Designing a minibinder against a Caulobacteraceae surface-adhesin protein E-like domain

The binder covers a patch of strands and loops, edged by short stretches of helix, on a surface-adhesin protein E-like domain-containing protein from Caulobacteraceae. This surface mixes aromatic side chains, exposed backbone and scattered charges.

Target sequence: MVAALVGGDAVAADGPRLRPTQLGAFAMFTDLDSIERTGATAKFRVLQVTETGFTAGGVAYVGGWRWFEVDCTARTARGLGFASVRADGVEGPVTGGGGEVAKIAPGGIEDEAARVVCDDAAPLGAPDIDGVDAAVAAGRRWIPTGETD

Starting binder, 64 residues: MKITKQVIVIELKKDGNGYFKKTIWAEYYYDDGTKEDEILSVSKVKATHPQQKDSKKSFEPPLD

Co-folded model of the target and the binder:
């Protein structure tokens, strides 16, 4: 960000402000700076963070972005797409758009995110985090890994 | 046969006090409409946060 403004005021940090919404198989963060509200409808994205060492097809990923559209009144959602984020920070193409509108199922990814964008739900067990790299690091500390001790 | 979609799935299920059973598997989709699953690992892991609960989420890497 070009911060030409006088210091001392709260300015957006470089990268998005990310709210933890799940600490489990992956760490999930709703991008608070992505939220575009039109009436009852909200469009936004969620960062999905992978565990340390996660690979698929020989490629290392730190996560991916998931885009959603929700109707906060009807409590419906649809997926708008997914893009991978490689370990070097390179984002893959957006795929998987055109999902059908469906009622939001309790406890699913859409429900967790809708509570944030529709109901301003508090961060789950951790504060908001500024920037993708910091969220990847924090998320990787939370994801349970294959320790048997 | 040619893979048209790959999905990595990770499931955590409570497995005793403070632990989860963690299962990781791949789902492979082929151009002839068939699908195959492959278990990649099964392990017992310690919970890292008191708010952690059962979860099942997937990740769809891009194809080459």
């Amino acid at each position: 960000m070009v911060a030409a403004l006088v210091g001392g005021d709260a300015v957006a940090a470089d990268g998005p402000r990310l709210r933890p919404t799940q600490l489990g198989a992956f760490a999930m963060f709703t991008d608070l700076d992505s939220i575009e509200r039109t009436g009852a409808t909200a469009k936004f994205r969620v960062l999905q963070v992978t565990e340390t060492g996660f690979t698929a097809g020989g490629v290392a990923y730190v996560g991916g972005w998931r885009w959603f559209e929700v109707d906060c009144t009807a409590r419906t959602a649809r997926g708008l797409g997914f893009a991978s984020v490689r370990a070097d920070g390179v984002e893959g193409p957006v795929t998987g758009g055109g999902g059908e509108v469906a009622k939001i199922a309790p406890g699913g990814i859409e429900d967790e995110a809708a509570r944030v964008v529709c109901d301003d739900a508090a961060p789950l067990g951790a504060p908001d985090i500024d920037g993708v790299d910091a969220a990847v690091a924090a998320g990787r500390r939370w994801i349970p890994t294959g320790e048997t001790d | 046969m040619k893979i048209t979609k790959q999905v990595i799935v990770i499931e955590l299920k409570k497995d005793g006090n403070g632990y989860f059973k963690k299962t990781i598997w791949a789902e492979y989709y082929y151009d002839d409409g068939t699908k195959e699953d492959e278990i990649l690992s099964v392990s017992k892991v310690k919970a890292t946060h008191p708010q952690q609960k059962d979860s099942k989420k997937s990740f769809e890497p891009p194809l080459d």

All structures and outcomes here come from comparing computed models, with nothing measured. Each candidate is built on the best design so far and judged against it, and every change is in the binder.

Problem: Evaluate Q6M+K57Q: is the predicted binding better, worse or equivalent?

Solution: Better, and both changes are kept. In the binder's fourth strand, K57 lies against target F26 and I109 and forms a salt bridge with target E112. Q57 gives up the bridge but hydrogen bonds to target Q22 and the F26 backbone, while resting on F26 and M28. An amide can both donate and accept hydrogen bonds, which may suit this spot. In the first strand, binder Q6 has no lasting contact and M6 only grazes target G57. Neither change is tested alone, so the credit is shared.

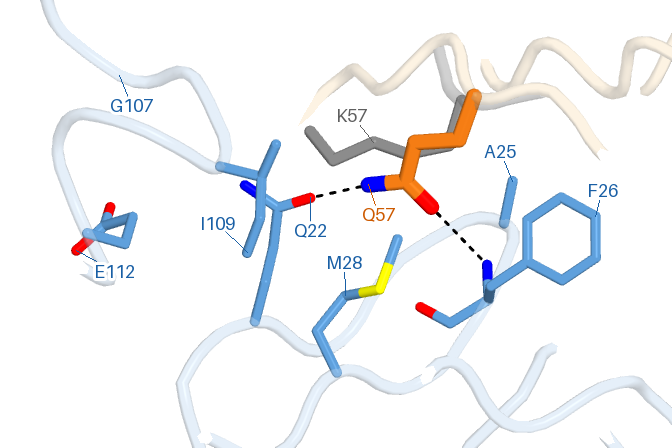
K57Q near target Q22, F26, M28 and E112, with the old side chain gray, the new one orange and target residues blue. Dashes in these pictures mark polar contacts in a single prediction; the description keeps to bonds found in a majority of the models.

Problem: Where does K22M stand in predicted binding relative to the best design so far?

Solution: Behind it. K22, in the binder's second strand, forms a salt bridge with target E51 and a hydrogen bond to the target P144 backbone. Methionine has similar reach but no charged tip, and finds no lasting partner. Losing these polar links probably explains the drop, and the lysine stays.

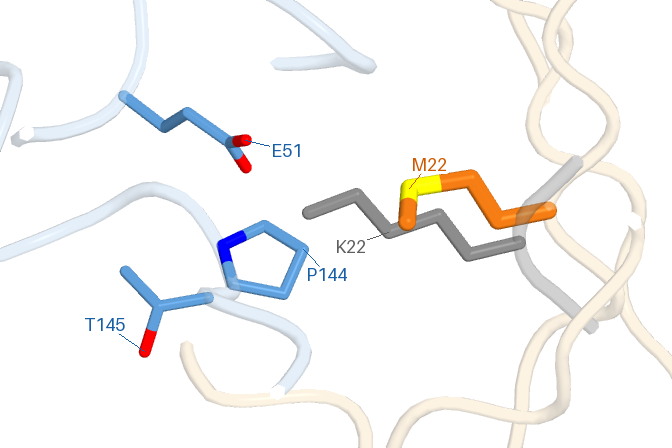
K22M beside target E51, P144 and T145.

Problem: Is F59L expected to increase affinity for the target?

Solution: No; a large decrease is expected. F59, in the binder's fourth strand, sits among target F26, T50, F54, Y61, G63, F82 and S84. Leucine still reaches F26, F54, G63 and F82 but loses the rest. The smaller side chain probably underfills this aromatic pocket, so F59 stays.

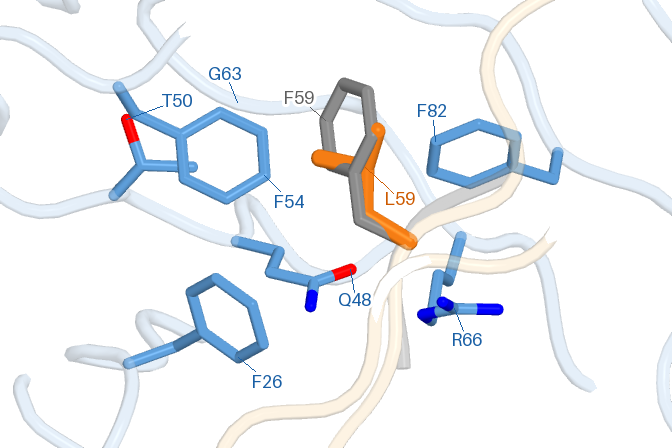
F59L among target F26, T50, F54, G63 and F82.

Problem: With K46T+P61W, is modelled binding tightened or loosened?

Solution: Greatly loosened, by the look of it, and neither change is kept. Binder position 46, in the third strand, only skims target P144 with either residue. The binder's loop residue P61 rests on target A56 and Y61. Tryptophan keeps these contacts, reaches target F54 and hydrogen bonds to Y61, but binder P62 loses its hold on that tyrosine. Replacing a rigid proline may unsettle the loop, though the paired changes leave the cause open.

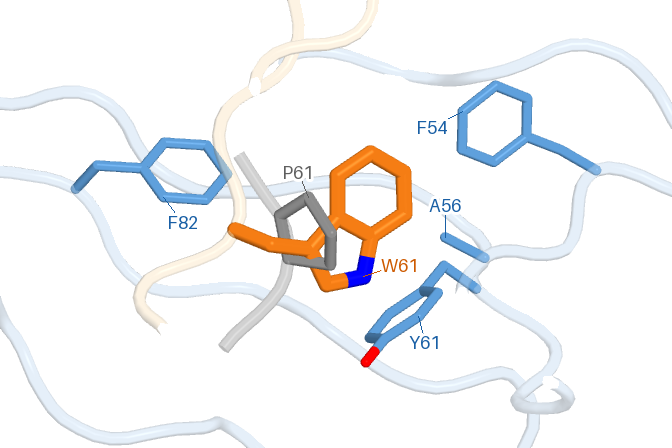
P61W near target F54, A56 and Y61.

Problem: Evaluate Q51F: is the predicted binding better, worse or equivalent?

Solution: Better, and F51 is carried forward. Q51, in the loop between the binder's third and fourth strands, touches only target L124. Phenylalanine spreads across target L23, L124 and G125. Covering this nonpolar patch with a ring plausibly outweighs the hydrogen bonds that binder K22 and Q52 lose to the backbone of target P144 and W142, respectively.

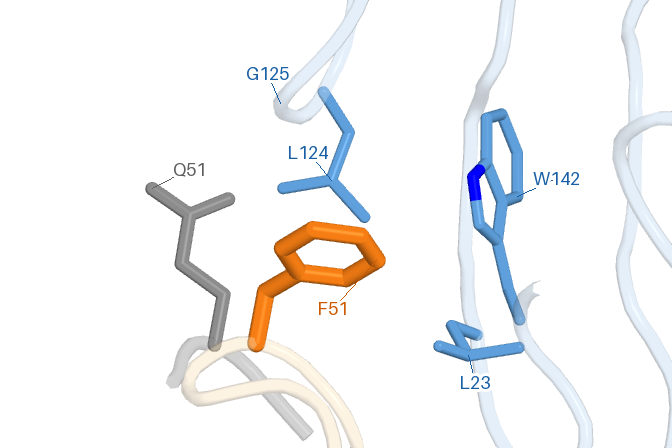
Q51F beside target L23, L124, G125 and W142.

Problem: Where does K53H stand in predicted binding relative to the best design so far?

Solution: Far behind. K53, in the same binder loop, leans on target Q22, pairs backbone to backbone with target L23, hydrogen bonds to the target G107 backbone and forms a salt bridge with target E112. Histidine retains only the Q22 contact. Shorter and usually uncharged, it seems unable to replace lysine's long, positive arm, so K53 stays.

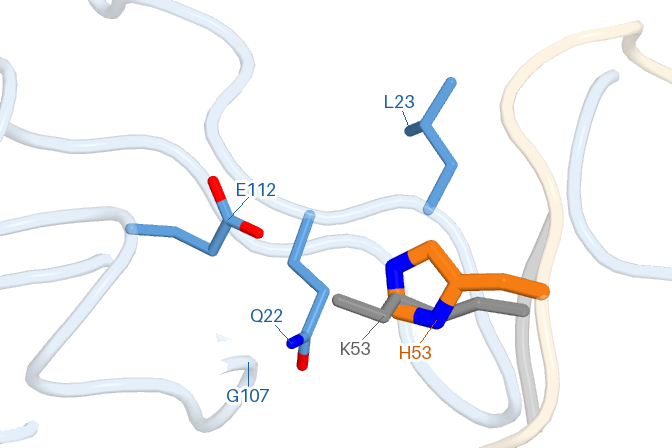
K53H near target Q22, L23, G107 and E112.

Problem: Is E60Q expected to increase affinity for the target?

Solution: No; a large decrease is expected, and the change is dropped. E60, just past the binder's fourth strand, lies against target F82, which glutamine only brushes. The change removes a negative charge, but E60 has no salt bridge with the target to lose. The contacts do not explain so large an effect.

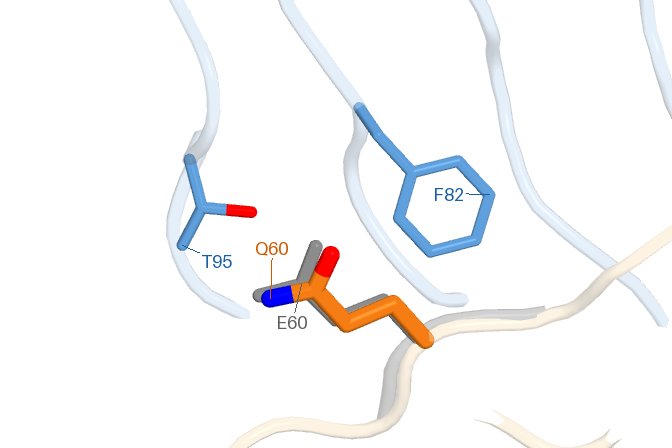
E60Q near target F82 and T95.

Problem: With K22Y, is modelled binding tightened or loosened?

Solution: Greatly loosened, by the look of it. Tyrosine touches target E51 and hydrogen bonds to it, but cannot reproduce the salt bridge of binder K22. Binder Q57 also loses target M28, and binder F59 loses target T50. Together with the methionine result, this suggests that position 22 needs its positive charge, and K22 is retained.

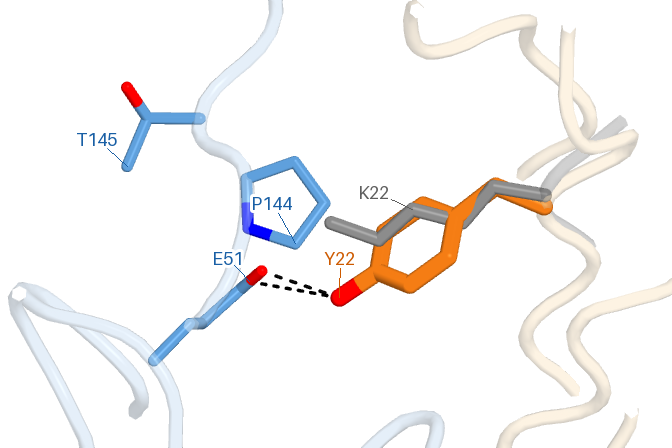
K22Y beside target E51, P144 and T145.

Problem: Evaluate T48K: is the predicted binding better, worse or equivalent?

Solution: Better, and K48 is carried forward. By this stage the binder's loop residue T48 only grazes target W142 and P144. Lysine lies along target P144 and hydrogen bonds to the target I143 backbone. Binder V45 also gains target T145, and binder Q52 bonds to the target L23 backbone. A long, flexible side chain with a polar tip appears to suit this target loop.

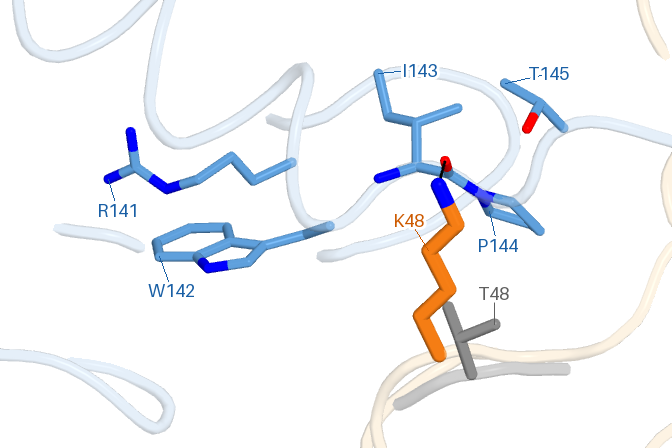
T48K alongside target W142, I143, P144 and T145.

Problem: Where does H49Y stand in predicted binding relative to the best design so far?

Solution: Behind, so H49 stays. Both rings rest on target W142, and the differences lie elsewhere in this binder loop. K48 loses target I143 and P144, and Q52 loses its bond to the target L23 backbone. The larger tyrosine may nudge the loop out of position.

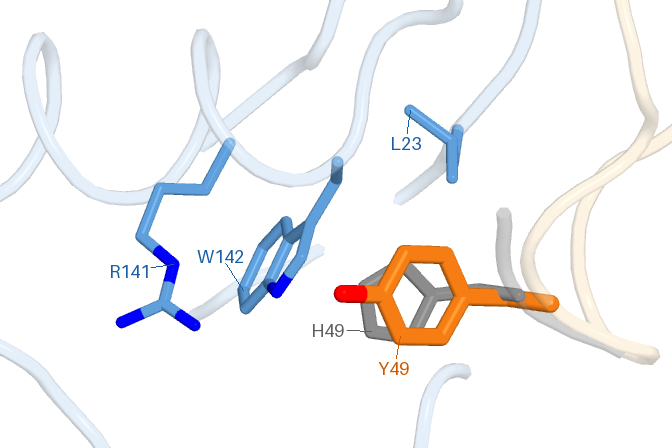
H49Y near target L23, R141 and W142.

Problem: Is K53Y expected to increase affinity for the target?

Solution: No; a large decrease is expected. Tyrosine merely skims target L23 and G24, giving up the links of binder K53 to target Q22, G107 and E112 and its backbone pairing with L23. As with histidine, a ring seems a poor substitute for a flexible, charged chain, and the lysine is kept.

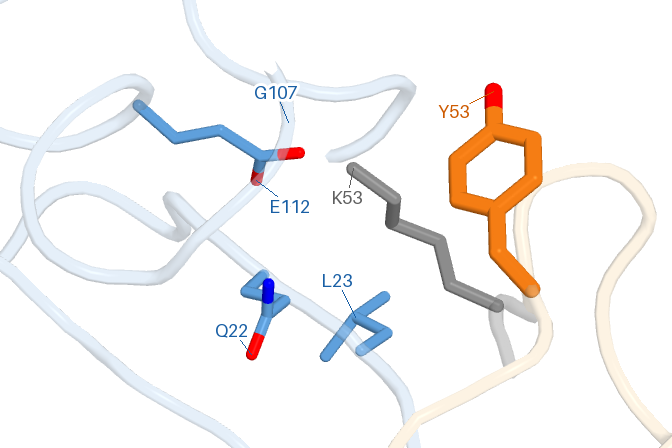
K53Y near target Q22, L23, G107 and E112.

Problem: With E60K, is modelled binding tightened or loosened?

Solution: Loosened, by the look of it, so E60 remains. Lysine makes less contact with target F82 than glutamate does, and binder S58 loses its backbone hydrogen bond to target R66. Reversing the charge costs less than removing it did with glutamine, so charge alone is an unlikely explanation.

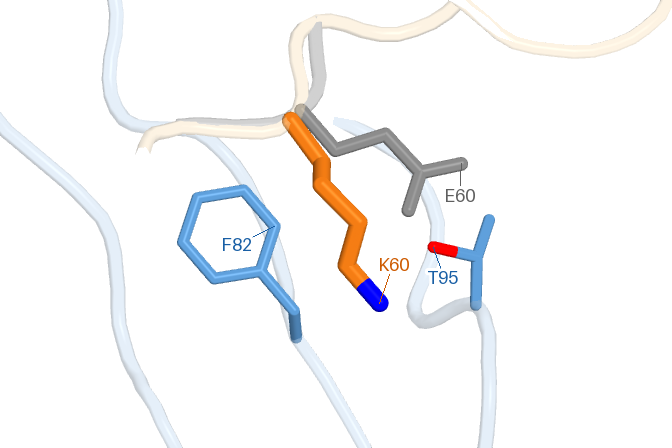
E60K near target F82 and T95.

Problem: Evaluate D64G: is the predicted binding better, worse or equivalent?

Solution: About equivalent, and D64 stays. This is the binder's last residue, and neither version holds on to the target. Binder K48 loses its bond to the target I143 backbone with no clear penalty, a caution against resting any explanation on that bond alone.

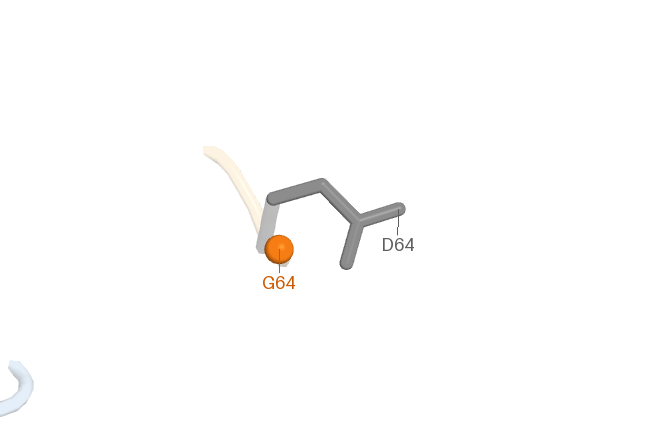
D64G, with no target residue close enough to be drawn.

Problem: Where does K48W stand in predicted binding relative to the best design so far?

Solution: Behind, and K48 is retained. Tryptophan makes only glancing contact with target P144 and lacks lysine's bond to the target I143 backbone. Binder Q52 also loses its bond to the target L23 backbone. Given the earlier threonine, flexible reach seems more useful here than bulk.

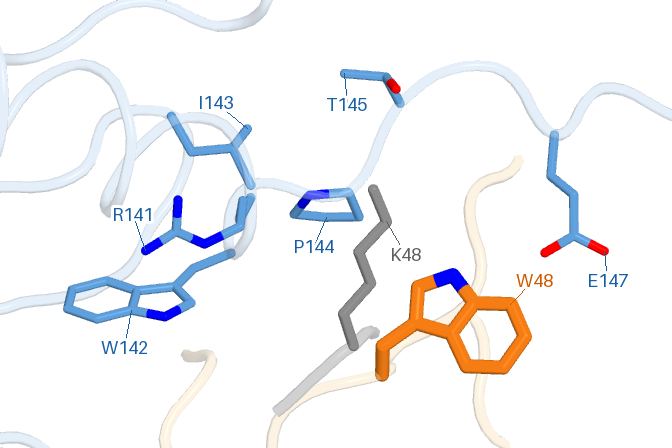
K48W alongside target W142, I143 and P144.

Problem: Is E60P expected to increase affinity for the target?

Solution: No; a large decrease is expected, and the change is dropped. Proline touches target F82 as glutamate does, but binder F59 loses target S84 and binder K48 loses its bond to target I143. Proline restricts the backbone and might disturb the neighbouring F59, although the contacts show only a small shift.

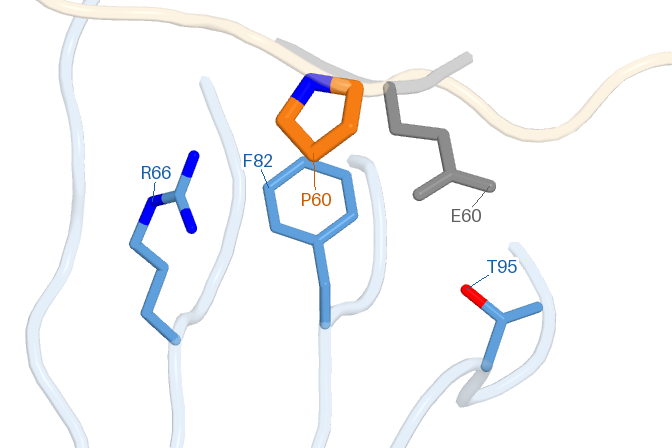
E60P near target R66, F82 and T95.

Problem: With Q57R+P61D, is modelled binding tightened or loosened?

Solution: Greatly loosened, by the look of it, and neither change is kept. Binder Q57 hydrogen bonds to target Q22 and the backbone of A25 and F26. Arginine trades these bonds for contact with target F26, Q48 and I109, bringing its positive charge close to that of target R66. Aspartate at binder position 61 keeps target A56 but loses Y61, and binder P62 loses target Y61 and P93. Charge repulsion, poorer packing or both could be responsible.

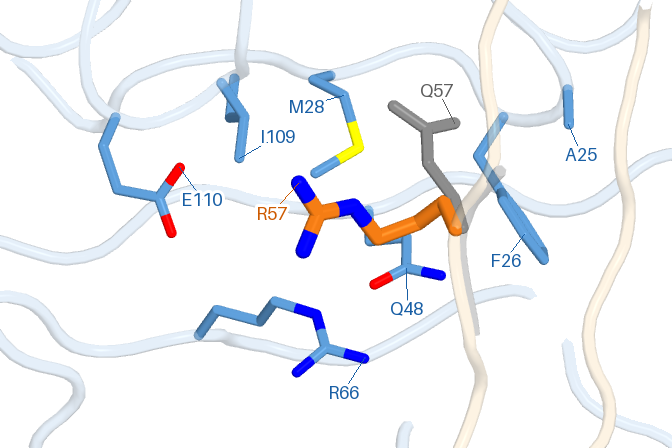
Q57R near target A25, F26, Q48, R66 and I109.

Problem: Evaluate E60W: is the predicted binding better, worse or equivalent?

Solution: About equivalent, so E60 stays. Tryptophan keeps glutamate's contact with target F82 and adds target R66, while binder S58 loses its backbone bond to R66. The gain and loss may cancel. A negative charge is evidently not essential here in the model.

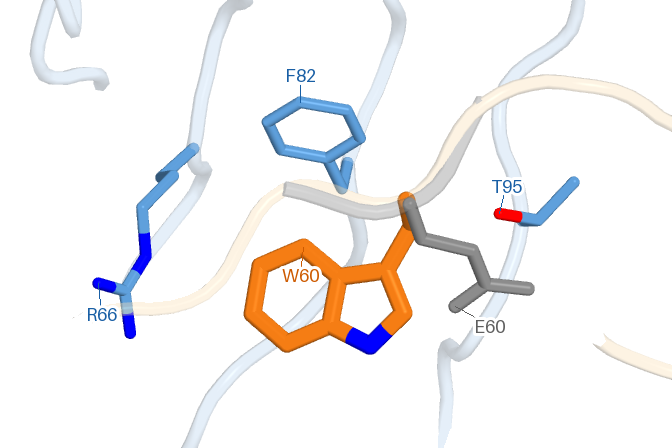
E60W near target R66, F82 and T95.

The best design overall carries Q6M+T48K+Q51F+K57Q. It is predicted to bind far better than the starting design, and its interface is modelled with confidence.

Final binder: MKITKMVIVIELKKDGNGYFKKTIWAEYYYDDGTKEDEILSVSKVKAKHPFQKDSKQSFEPPLD

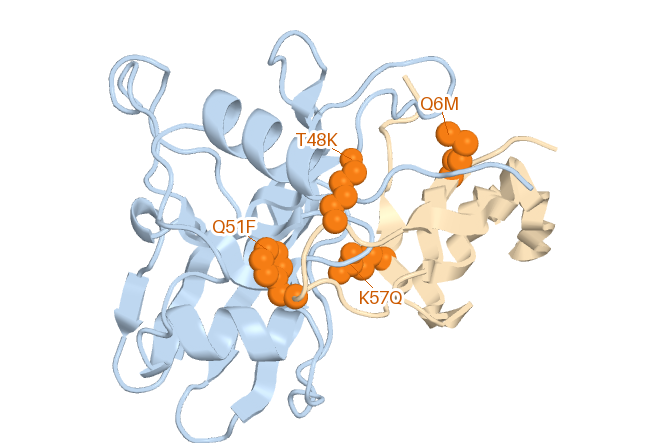
The whole final complex, with the target pale blue, the binder pale orange and the side chains that differ from the start as orange spheres.

The predictions favor a binder that fills the target's nonpolar sites. Binder F59 occupies the pocket lined by target F26, F54, Y61 and F82, and binder F51 covers target L23, L124 and G125. Binder I8, I10, P61 and P62 add surrounding contacts, though none is varied alone.

Around these, the predictions favor long, polar side chains: binder K22 for target E51, binder K53 for target E112 and the G107 backbone, and binder K48 along target I143 and P144. Binder Q57 suits target Q22 and the nearby backbone, although its benefit is seen only together with M6. At binder position 49, histidine is preferred to tyrosine against target W142, and position 60 accepts glutamate or tryptophan for reasons the contacts leave unclear.

The predictions argue against shrinking binder F59, replacing the lysines at 22, 48 or 53 with rings, removing the charge at 22, or placing glutamine, lysine or proline at 60. Both pairs of changes that replace binder P61 also fare poorly, so keeping that proline is the cautious choice.